The target is a bacterial diaminopimelate epimerase, an enzyme of lysine biosynthesis. The site runs along its C-terminal strand, from about residue 270 onward, and takes in neighbouring strands and a nearby helix and loop.

Target sequence: MVFQDNLTLTKITMKIRFVKMQSGGNDFVLIDNRKSLIRDRAKLARKLCLRKFSIGADGFLLLENSKTADFRMRIYNSDGSEAEMCGNGIRCLIKFIYSEKLAAQKEISIETKDAIYYGKYKKELISVRIREPKKVNLNLNLKIKEKKEKVFLINVGVPHTIVFVKNLKKIDVKSLGSLIRYHQQFSPAGTNVDFVRVVNRHALKIRIYERGVEDETFSCGTGATAAAIISYKLGRVKSPVKVFPIFGKPLKIHFDPGLKEIYLEGEAIKVYEGECLLSR

Starting minibinder: SADEAAARLRTDRDLRRLVIDEFGAEALEELIELAEDAGRRGNNMEVRAERDGDRERPHIVIELDDDDDD

Computed backbone of the complex, before any changes:
């Protein structure tokens, strides 16, 4: 690059540091925007996230200042729409904050479009506080195609139905999940469905049918939390609980015996970092 | 240039090791793809070793045009 003054009237080059991050295979371009240098966030999200044509990512994360919390997260989908919240994104942001030494306290608050969230960072892992569980039901049998199935209900911000199975590989998650999701018992709102195998007192394997997606998903923090808490209430596991999805890295659920403080712990990874030059 | 960045990331043993040590083998593969994609579009990209105190670190710069917002 031939260095002329940045004020050359025919072209203006802006240099912006970014960090490419991912959590659970969900990747982001992250920019520290606390100095508010980015004027059109949606346009930049579309430009930076376009795979094959730019950096490429599922989403665009912005660190900003907050008047009500320690920091603010803004998150944009690759199409430029602003999302309210993303569990994978907030873990990436929290890792960035601590890796850059922007906070020293044990727990920080993050304002999002959805709500204020609380997170901790220790030994390269990120823990985000989860809503206290409600509407627990340990004594429900559902009639599914002439058979009664024992299921367990819990609400961790969204409704989850837990089904214990012996062989996760043999479950048709989309078909059986759909039958439960649309079951009369849960009409009209439905439920997420988590198929769970207890591995040992500190480990579960899980496959999840996600309401709204209406298909199996790879990673669901609320599903992992729901499975861990139900398994704990049944005396099958103790905190901490590792929950292994069929694909990707496990999530770990930490909680006190009274279930007053529940944390979802997961990784966030810096893939690489660099600078982007924006010229017109 | 992006073509030069891609070539160095494929063949320069010291640069490859530096990227792997700092970011990991998966990052190296992603950066190679990024450089090759940029080269096909005529966008500039640079990857080089830079001194940071007593060690070297990879430095990545990607040039983007504002008029590619469609």
């Amino acid at each position: 690059m031939v260095f002329q003054d940045n004020l050359t009237l025919t072209k203006i080059t802006m240099k912006i540091r970014f960090v490419k991050m991912q959590s659970g295979g969900n990747d982001f371009v992250l920019i520290d925007n606390r100095k508010s240098l980015i004027r059109d966030r949606a346009k930049l999200a579309r430009k930076l996230c376009l795979r094959k044509f730019s950096i490429g990512a599922d989403g665009f994360l912005l660190l900003e200042n907050s008047k009500t919390a320690d920091f603010r997260m803004r998150i944009y989908n690759s199409d430029g729409s602003e999302a309210e919240m993303c569990g994978n994104g907030i873990r990436c942001l929290i890792k960035f904050i601590y890796s850059e030494k922007l906070a020293a306290q044990k727990e920080i608050s993050i304002e999002t479009k959805d709500a204020i969230y609380y997170g901790k960072y220790k030994k390269e892992l990120i823990s985000v506080r989860i809503r206290e569980p409600k509407k627990v039901n340990l004594n429900l049998n559902l009639k599914i195609k002439e058979k009664k199935e024992k299921v367990f209900l819990i609400n961790v911000g969204v409704p989850h139905t837990i089904v214990f199975v012996k062989n996760l590989k043999k479950i048709d998650v989309k078909s059986l999940g759909s039958l439960i999701r649309y079951h009369q018992q849960f009409s009209p709102a439905g439920t997420n469905v988590d198929f769970v195998r207890v591995v040992n007192r500190h480990a579960l394997k899980i496959r999840i049918y996600e309401r709204g997606v209406e298909d199996e998903t790879f990673s669901c923090g609320t599903g992992a939390t729901a499975a861990a808490i139900i398994s704990y209430k049944l005396g099958r596991v103790k905190s901490p609980v590792k929950v292994f999805p069929i694909f990707g890295k496990p999530l770990k659920i930490h909680f006190d015996p009274g279930l007053k403080e529940i944390y979802l712990e997961g990784e966030a990874i810096k893939v690489y970092e660099g600078e982007c030059l924006l010229s017109r | 240039s992006a073509d030069e960045a891609a070539a160095r990331l494929r063949t320069d043993r010291d640069l490859r090791r530096l990227v792997i040590d700092e970011f990991g083998a998966e990052a190296l593969e992603e950066l190679i793809e990024l450089a090759e994609d940029a080269g096909r579009r005529g966008n500039n990209m640079e990857v080089r070793a830079e001194r940071d105190g007593d060690r070297e670190r990879p430095h990545i710069v990607i040039e983007l045009d504002d008029d590619d917002d469609d």

The binder lays its second strand alongside that target strand, with I60, I62 and L64 making backbone hydrogen bonds to the target's E275, L277 and S279. Binder helices 2 and 3 cover the adjacent surface, from the target's V271 and Y272 to its K52–I55 loop. All structures and binding effects here are computed, and none has been checked by experiment.

## Candidate 1: helices 2 and 3 and the tail

Relative to the starting design, F23Y/L34F/L64W makes the predicted interaction much weaker. Originally, the binder's F23 lies on the target's V271, Y272 and E273, L34 on the target's I55, and L64 on the target's K47 and L278. With all of them enlarged, no reliable bound arrangement emerges. Crowding is plausible, but we cannot assign it to any one mutation.

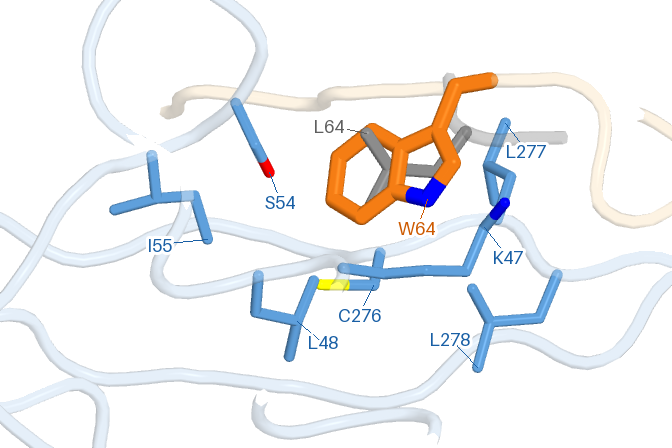
L64W near the target's K47, I55 and L278, with the old side chain gray, the new one orange and target residues blue. These views use one predicted model apiece and draw its polar contacts as dashes; a bond that most other predictions lack is treated as absent in the text.

## Candidate 2: helix 1

A7R is classed as affinity-enhancing in the prediction and becomes the best design so far. Neither alanine nor arginine here makes lasting contact with the target. Elsewhere, the binder's L64 trades the target's K47 for C276. Arginine might stabilize the helix or offset some of this acidic binder's charge, but the contacts do not explain the gain.

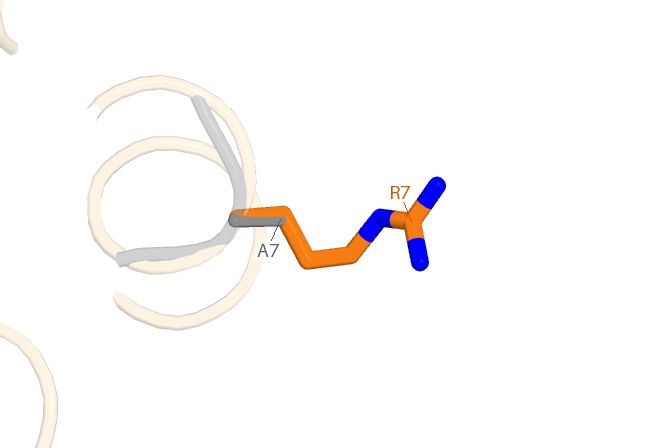
A7R, with no target residue near enough to draw.

## Candidate 3: along helix 3

The binder bearing E30D/L34G/D37F is predicted to fall far short of the best design so far. D30 keeps the salt bridge that E30 makes to the target's K20 and adds a hydrogen bond to Y272, though it sits near the target's like-charged D27. Position 34 only grazes the target with either residue, and F37 rests on the target's K52 as D37 does. The binder's R41 loses its hydrogen bond to the backbone of the target's F53.

Glycine removes a hydrophobic side chain and tends to destabilize helices, so L34G is a suspect, but its effect is not isolated.

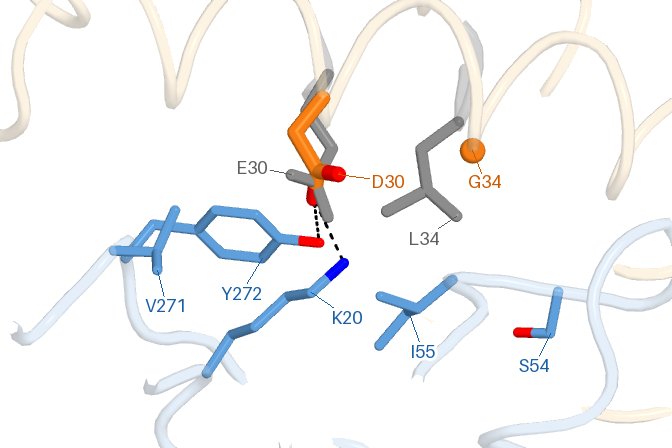
E30D and L34G beside the target's K20, S54, I55, V271 and Y272.

## Candidate 4: position 31

Compared with the best design so far, L31Q greatly weakens the modelled interaction. The binder's L31, in helix 3, packs against the ring of the target's Y272, whereas the glutamine variant has no trustworthy placement on the target. Glutamine is similar in size but polar, which suggests that this spot needs a hydrophobic surface.

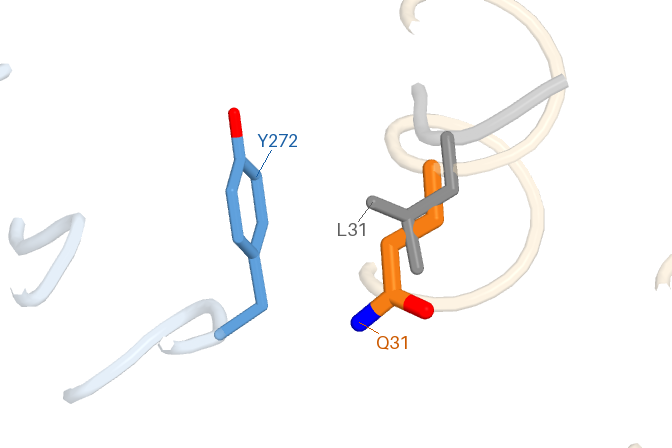
L31Q next to the target's Y272.

## Candidate 5: helix 3, strand 2 and the tail

E30Q/I62R/L64W comes out as strongly affinity-reducing in the calculation. Beforehand, the binder's E30 pairs with the target's K20, I62 touches the target's F18 from within the strand pairing, and L64 sits on the target's C276 and L278. Afterwards, the complex cannot be modelled with confidence.

Losing a salt bridge, putting a charge in a hydrophobic spot and adding a bulky ring could each contribute. L64W also appears in candidate 1, but never on its own.

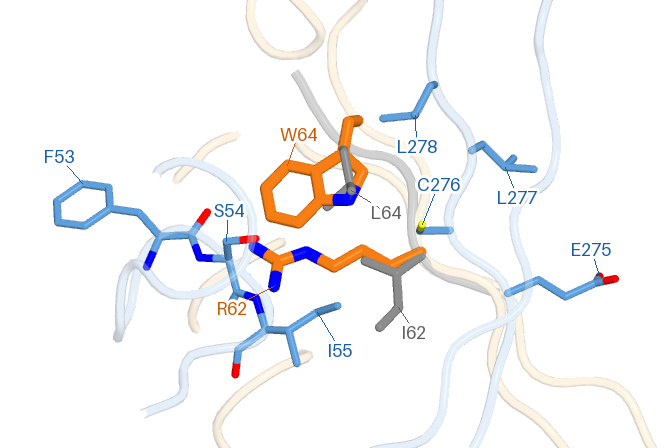
L64W and I62R, overlaid on the earlier design's pose, near the target's F53–I55 and E275–L278.

## Candidate 6: position 60

The binder carrying I60Y is expected to do far worse than the best design so far. I60, in strand 2, hydrogen-bonds through its backbone to the target's E275, and with tyrosine no dependable binding geometry is found. Tyrosine has the same backbone groups, so the likely problem is a ring too large for the space beside the paired strands.

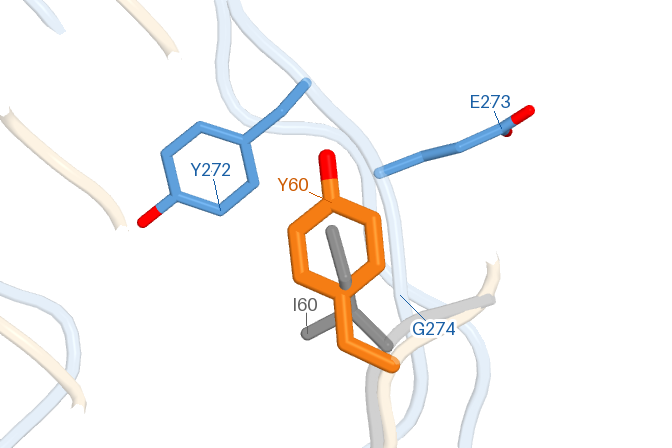
I60Y alongside the target's Y272, E273 and G274.

## Candidate 7: position 60 again

Against the best design so far, I60H makes predicted binding much weaker. Again, the isoleucine's backbone link to the target's E275 gives way to an uncertain pose. Histidine is smaller than tyrosine, but both are flat rings with polar groups, and both lack the β-branching that suits isoleucine to a strand. Shape and polarity may therefore matter as well as size.

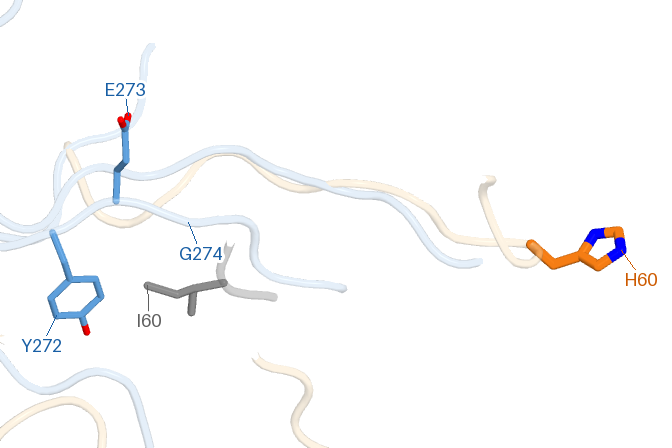
I60H, superimposed on the earlier design's pose, by the target's Y272, E273 and G274.

## Candidate 8: position 37

For D37E, the predicted classification is affinity-reducing. Both acids lie against the target's K52 from helix 3, and neither forms a salt bridge with it. The extra methylene brings no new interaction. A longer side chain may fit less neatly against this loop, but the contacts leave the loss unexplained.

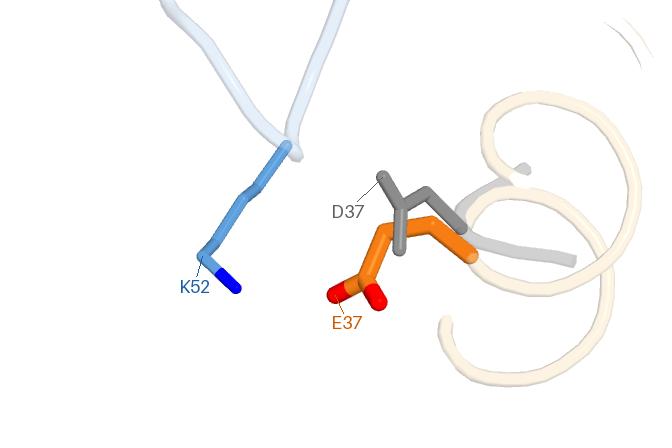
D37E against the target's K52.

## Candidate 9: position 23

With F23V, the binder is computed to underperform the best design so far by a wide margin. The phenylalanine in helix 2 spans the target's V271, Y272 and E273, while valine reaches only V271. The binder's A27 also loses the target's V271, and I62 loses the target's F18.

New contacts from strand 2, including a backbone hydrogen bond between the binder's I60 and the target's E273, do not compensate. A broad aromatic face seems necessary to cover this stretch.

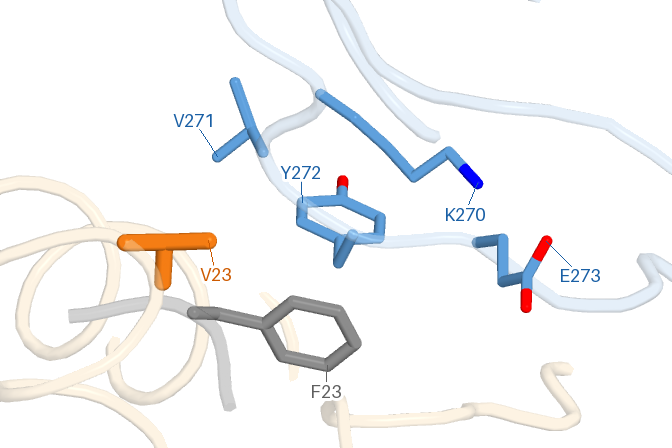
F23V over the target's K270, V271, Y272 and E273.

## Candidate 10: position 31 again

Relative to the best design so far, L31V weakens the predicted interaction. Valine still touches the target's Y272, and the binder's L34 now does too, while I62 shifts from the target's F18 to C276. Valine is shorter than leucine and less comfortable in a helix, so it probably fills the space less well. The penalty is milder than with glutamine, consistent with hydrophobicity mattering most.

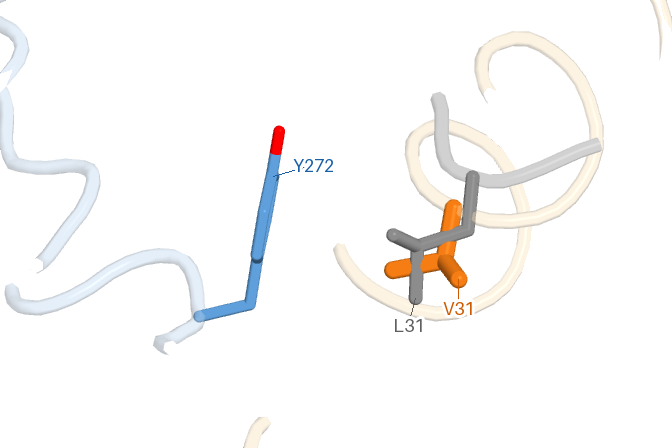
L31V beside the target's Y272.

## Candidate 11: position 23 again

F23Y is computed to be affinity-enhancing and is carried forward with A7R. Tyrosine keeps the ring's packing on the target's V271 and Y272 but loses the contact with E273. Its hydroxyl makes no evident hydrogen bond to the target, so the contacts do not account for the improvement; it may simply suit a partly exposed edge.

This also suggests that candidate 1 suffers from L34F, L64W or the combination, rather than from tyrosine itself.

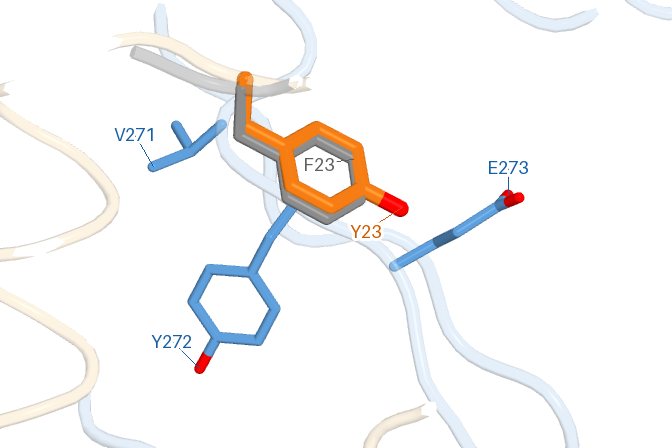
F23Y over the target's V271, Y272 and E273.

## Candidate 12: position 8

The binder bearing R8Q is predicted to perform like the best design so far, and the mutation is not kept. This helix 1 position has no persistent target contact with either residue. Removing its charge makes little difference, which argues against net charge alone explaining A7R.

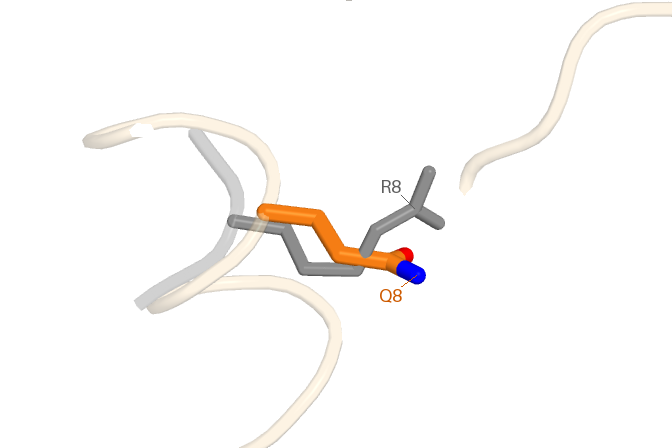
R8Q, with no target residue within drawing range.

## Candidate 13: position 65

D65S leaves the modelled interaction neither stronger nor weaker than that of the best design so far, so aspartate stays. In the loop after strand 2, both residues make a backbone hydrogen bond with the target's K47. That bond does not need the carboxylate, which probably explains the tolerance.

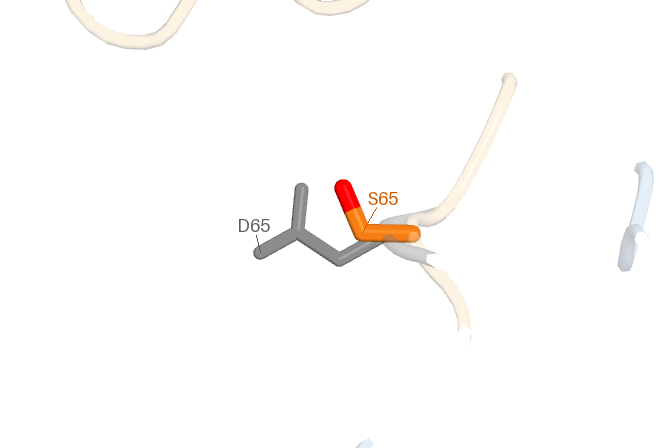
D65S, with no target residue close enough to be shown.

## Candidate 14: helix 3 and both strands

D37N/V47I/I60V is predicted to enhance affinity and becomes the best design so far. Where D37 touches only the target's K52, N37 also lies on F53 and S54 and hydrogen-bonds to the S54 backbone. Unlike a carboxylate, its amide can donate a hydrogen bond as well as accept one, which suits a loop's exposed backbone.

The binder's position 47, in strand 1, stays clear of the target. V60 gives up the contact that I60 now has with the target's Y272, but keeps both its β-branching and the backbone bond to E275.

Helix 3 gains further contacts: E30 with the target's V271, L34 with Y272, and R40 with the K52 backbone through a hydrogen bond. Meanwhile, the binder's A27 and I62 lose the target's V271 and F18, respectively. N37 offers the most visible explanation, but the mutations are not tested separately.

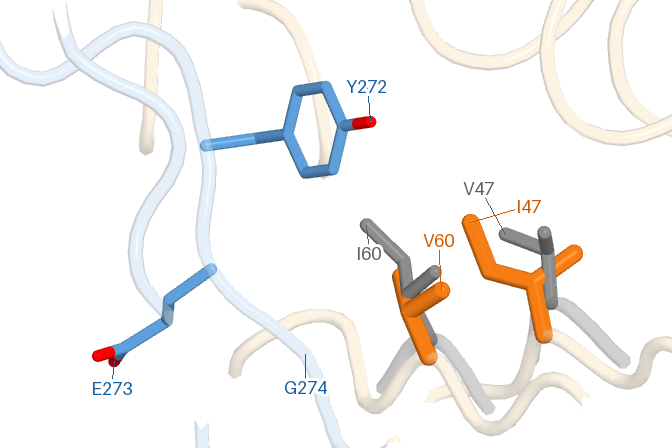
I60V and V47I, with the target's Y272, E273 and G274.

## Candidate 15: position 63

The binder carrying E63K is expected to underperform the best design so far. Glutamate and lysine both pack on the target's L277 from strand 2, so the contacts reveal no cause. Charge reversal is a reasonable guess, since the target has several basic residues around this site.

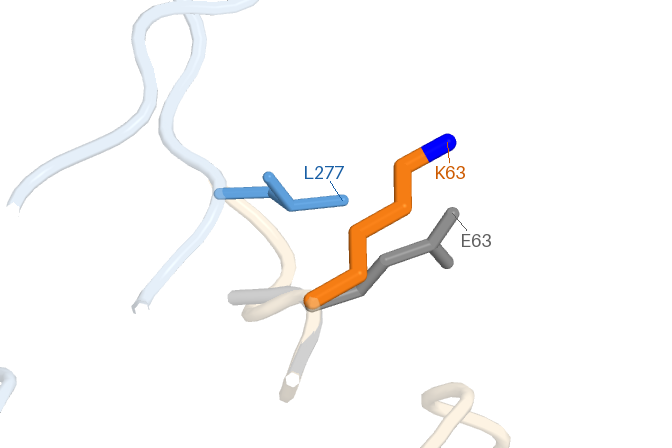
E63K next to the target's L277.

## Candidate 16: position 59

Relative to the best design so far, H59I leaves predicted binding about the same and is not adopted. In strand 2, histidine packs on and hydrogen-bonds to the target's E275, whereas isoleucine lies against the target's R17, E273 and G274.

The binder's Y23 gains packing and a hydrogen bond to the backbone of the target's E273, but the binder's E22 comes close to that same acid. Helix 3 also loses contacts with the target's V271, I55 and F53. The gains and losses appear to cancel.

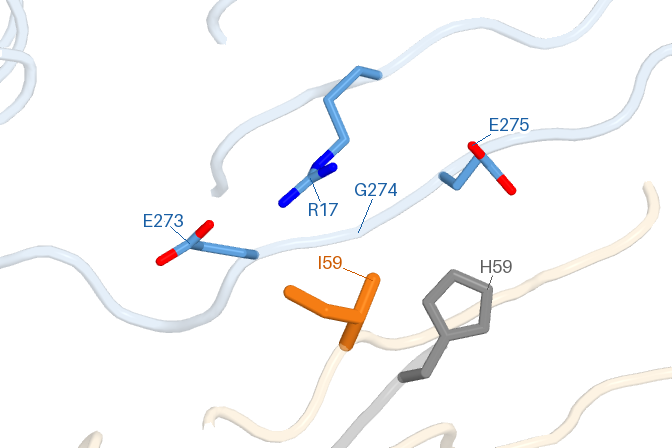
H59I among the target's R17, E273, G274 and E275.

## What the target wants

The best design overall is candidate 14, which carries A7R/F23Y/D37N/V47I/I60V. It has a confidently modelled interface and is predicted to bind far better than the starting design.

Final sequence: SADEAARRLRTDRDLRRLVIDEYGAEALEELIELAENAGRRGNNMEIRAERDGDRERPHVVIELDDDDDD

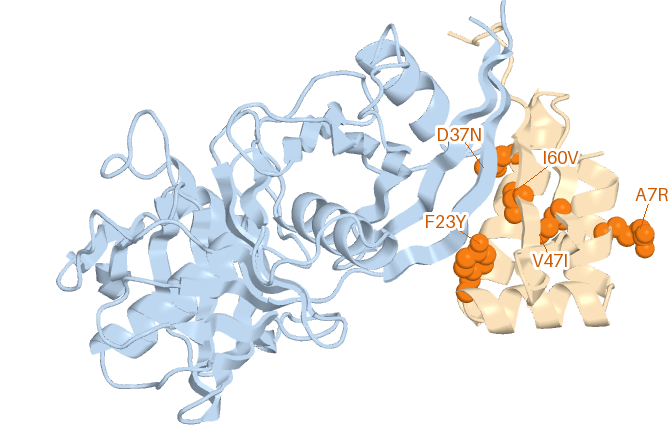
The final complex, with the target pale blue, the binder pale orange and the side chains that differ from the start as orange spheres.

The predictions favor a binder that pairs its backbone with the target's E275 and L277 through positions 60, 62 and 64, and covers the target's V271 and Y272 from its helices. That means a β-branched aliphatic residue at binder position 60, an aromatic ring at 23, preferably tyrosine, and leucine at 31. L34, I62 and L64 are worth keeping, as is E30 with its salt bridge to the target's K20, although these are only ever changed in combinations.

At the target's K52–S54 loop, the favored design offers hydrogen bonds to the backbone from N37 and R40. Arginine at binder position 7 helps for reasons that remain unclear, while positions 8, 59 and 65 tolerate the substitutions tried. The predictions argue against rings at 60, a small side chain at 23, a polar or shorter one at 31, glutamate at 37 and lysine at 63.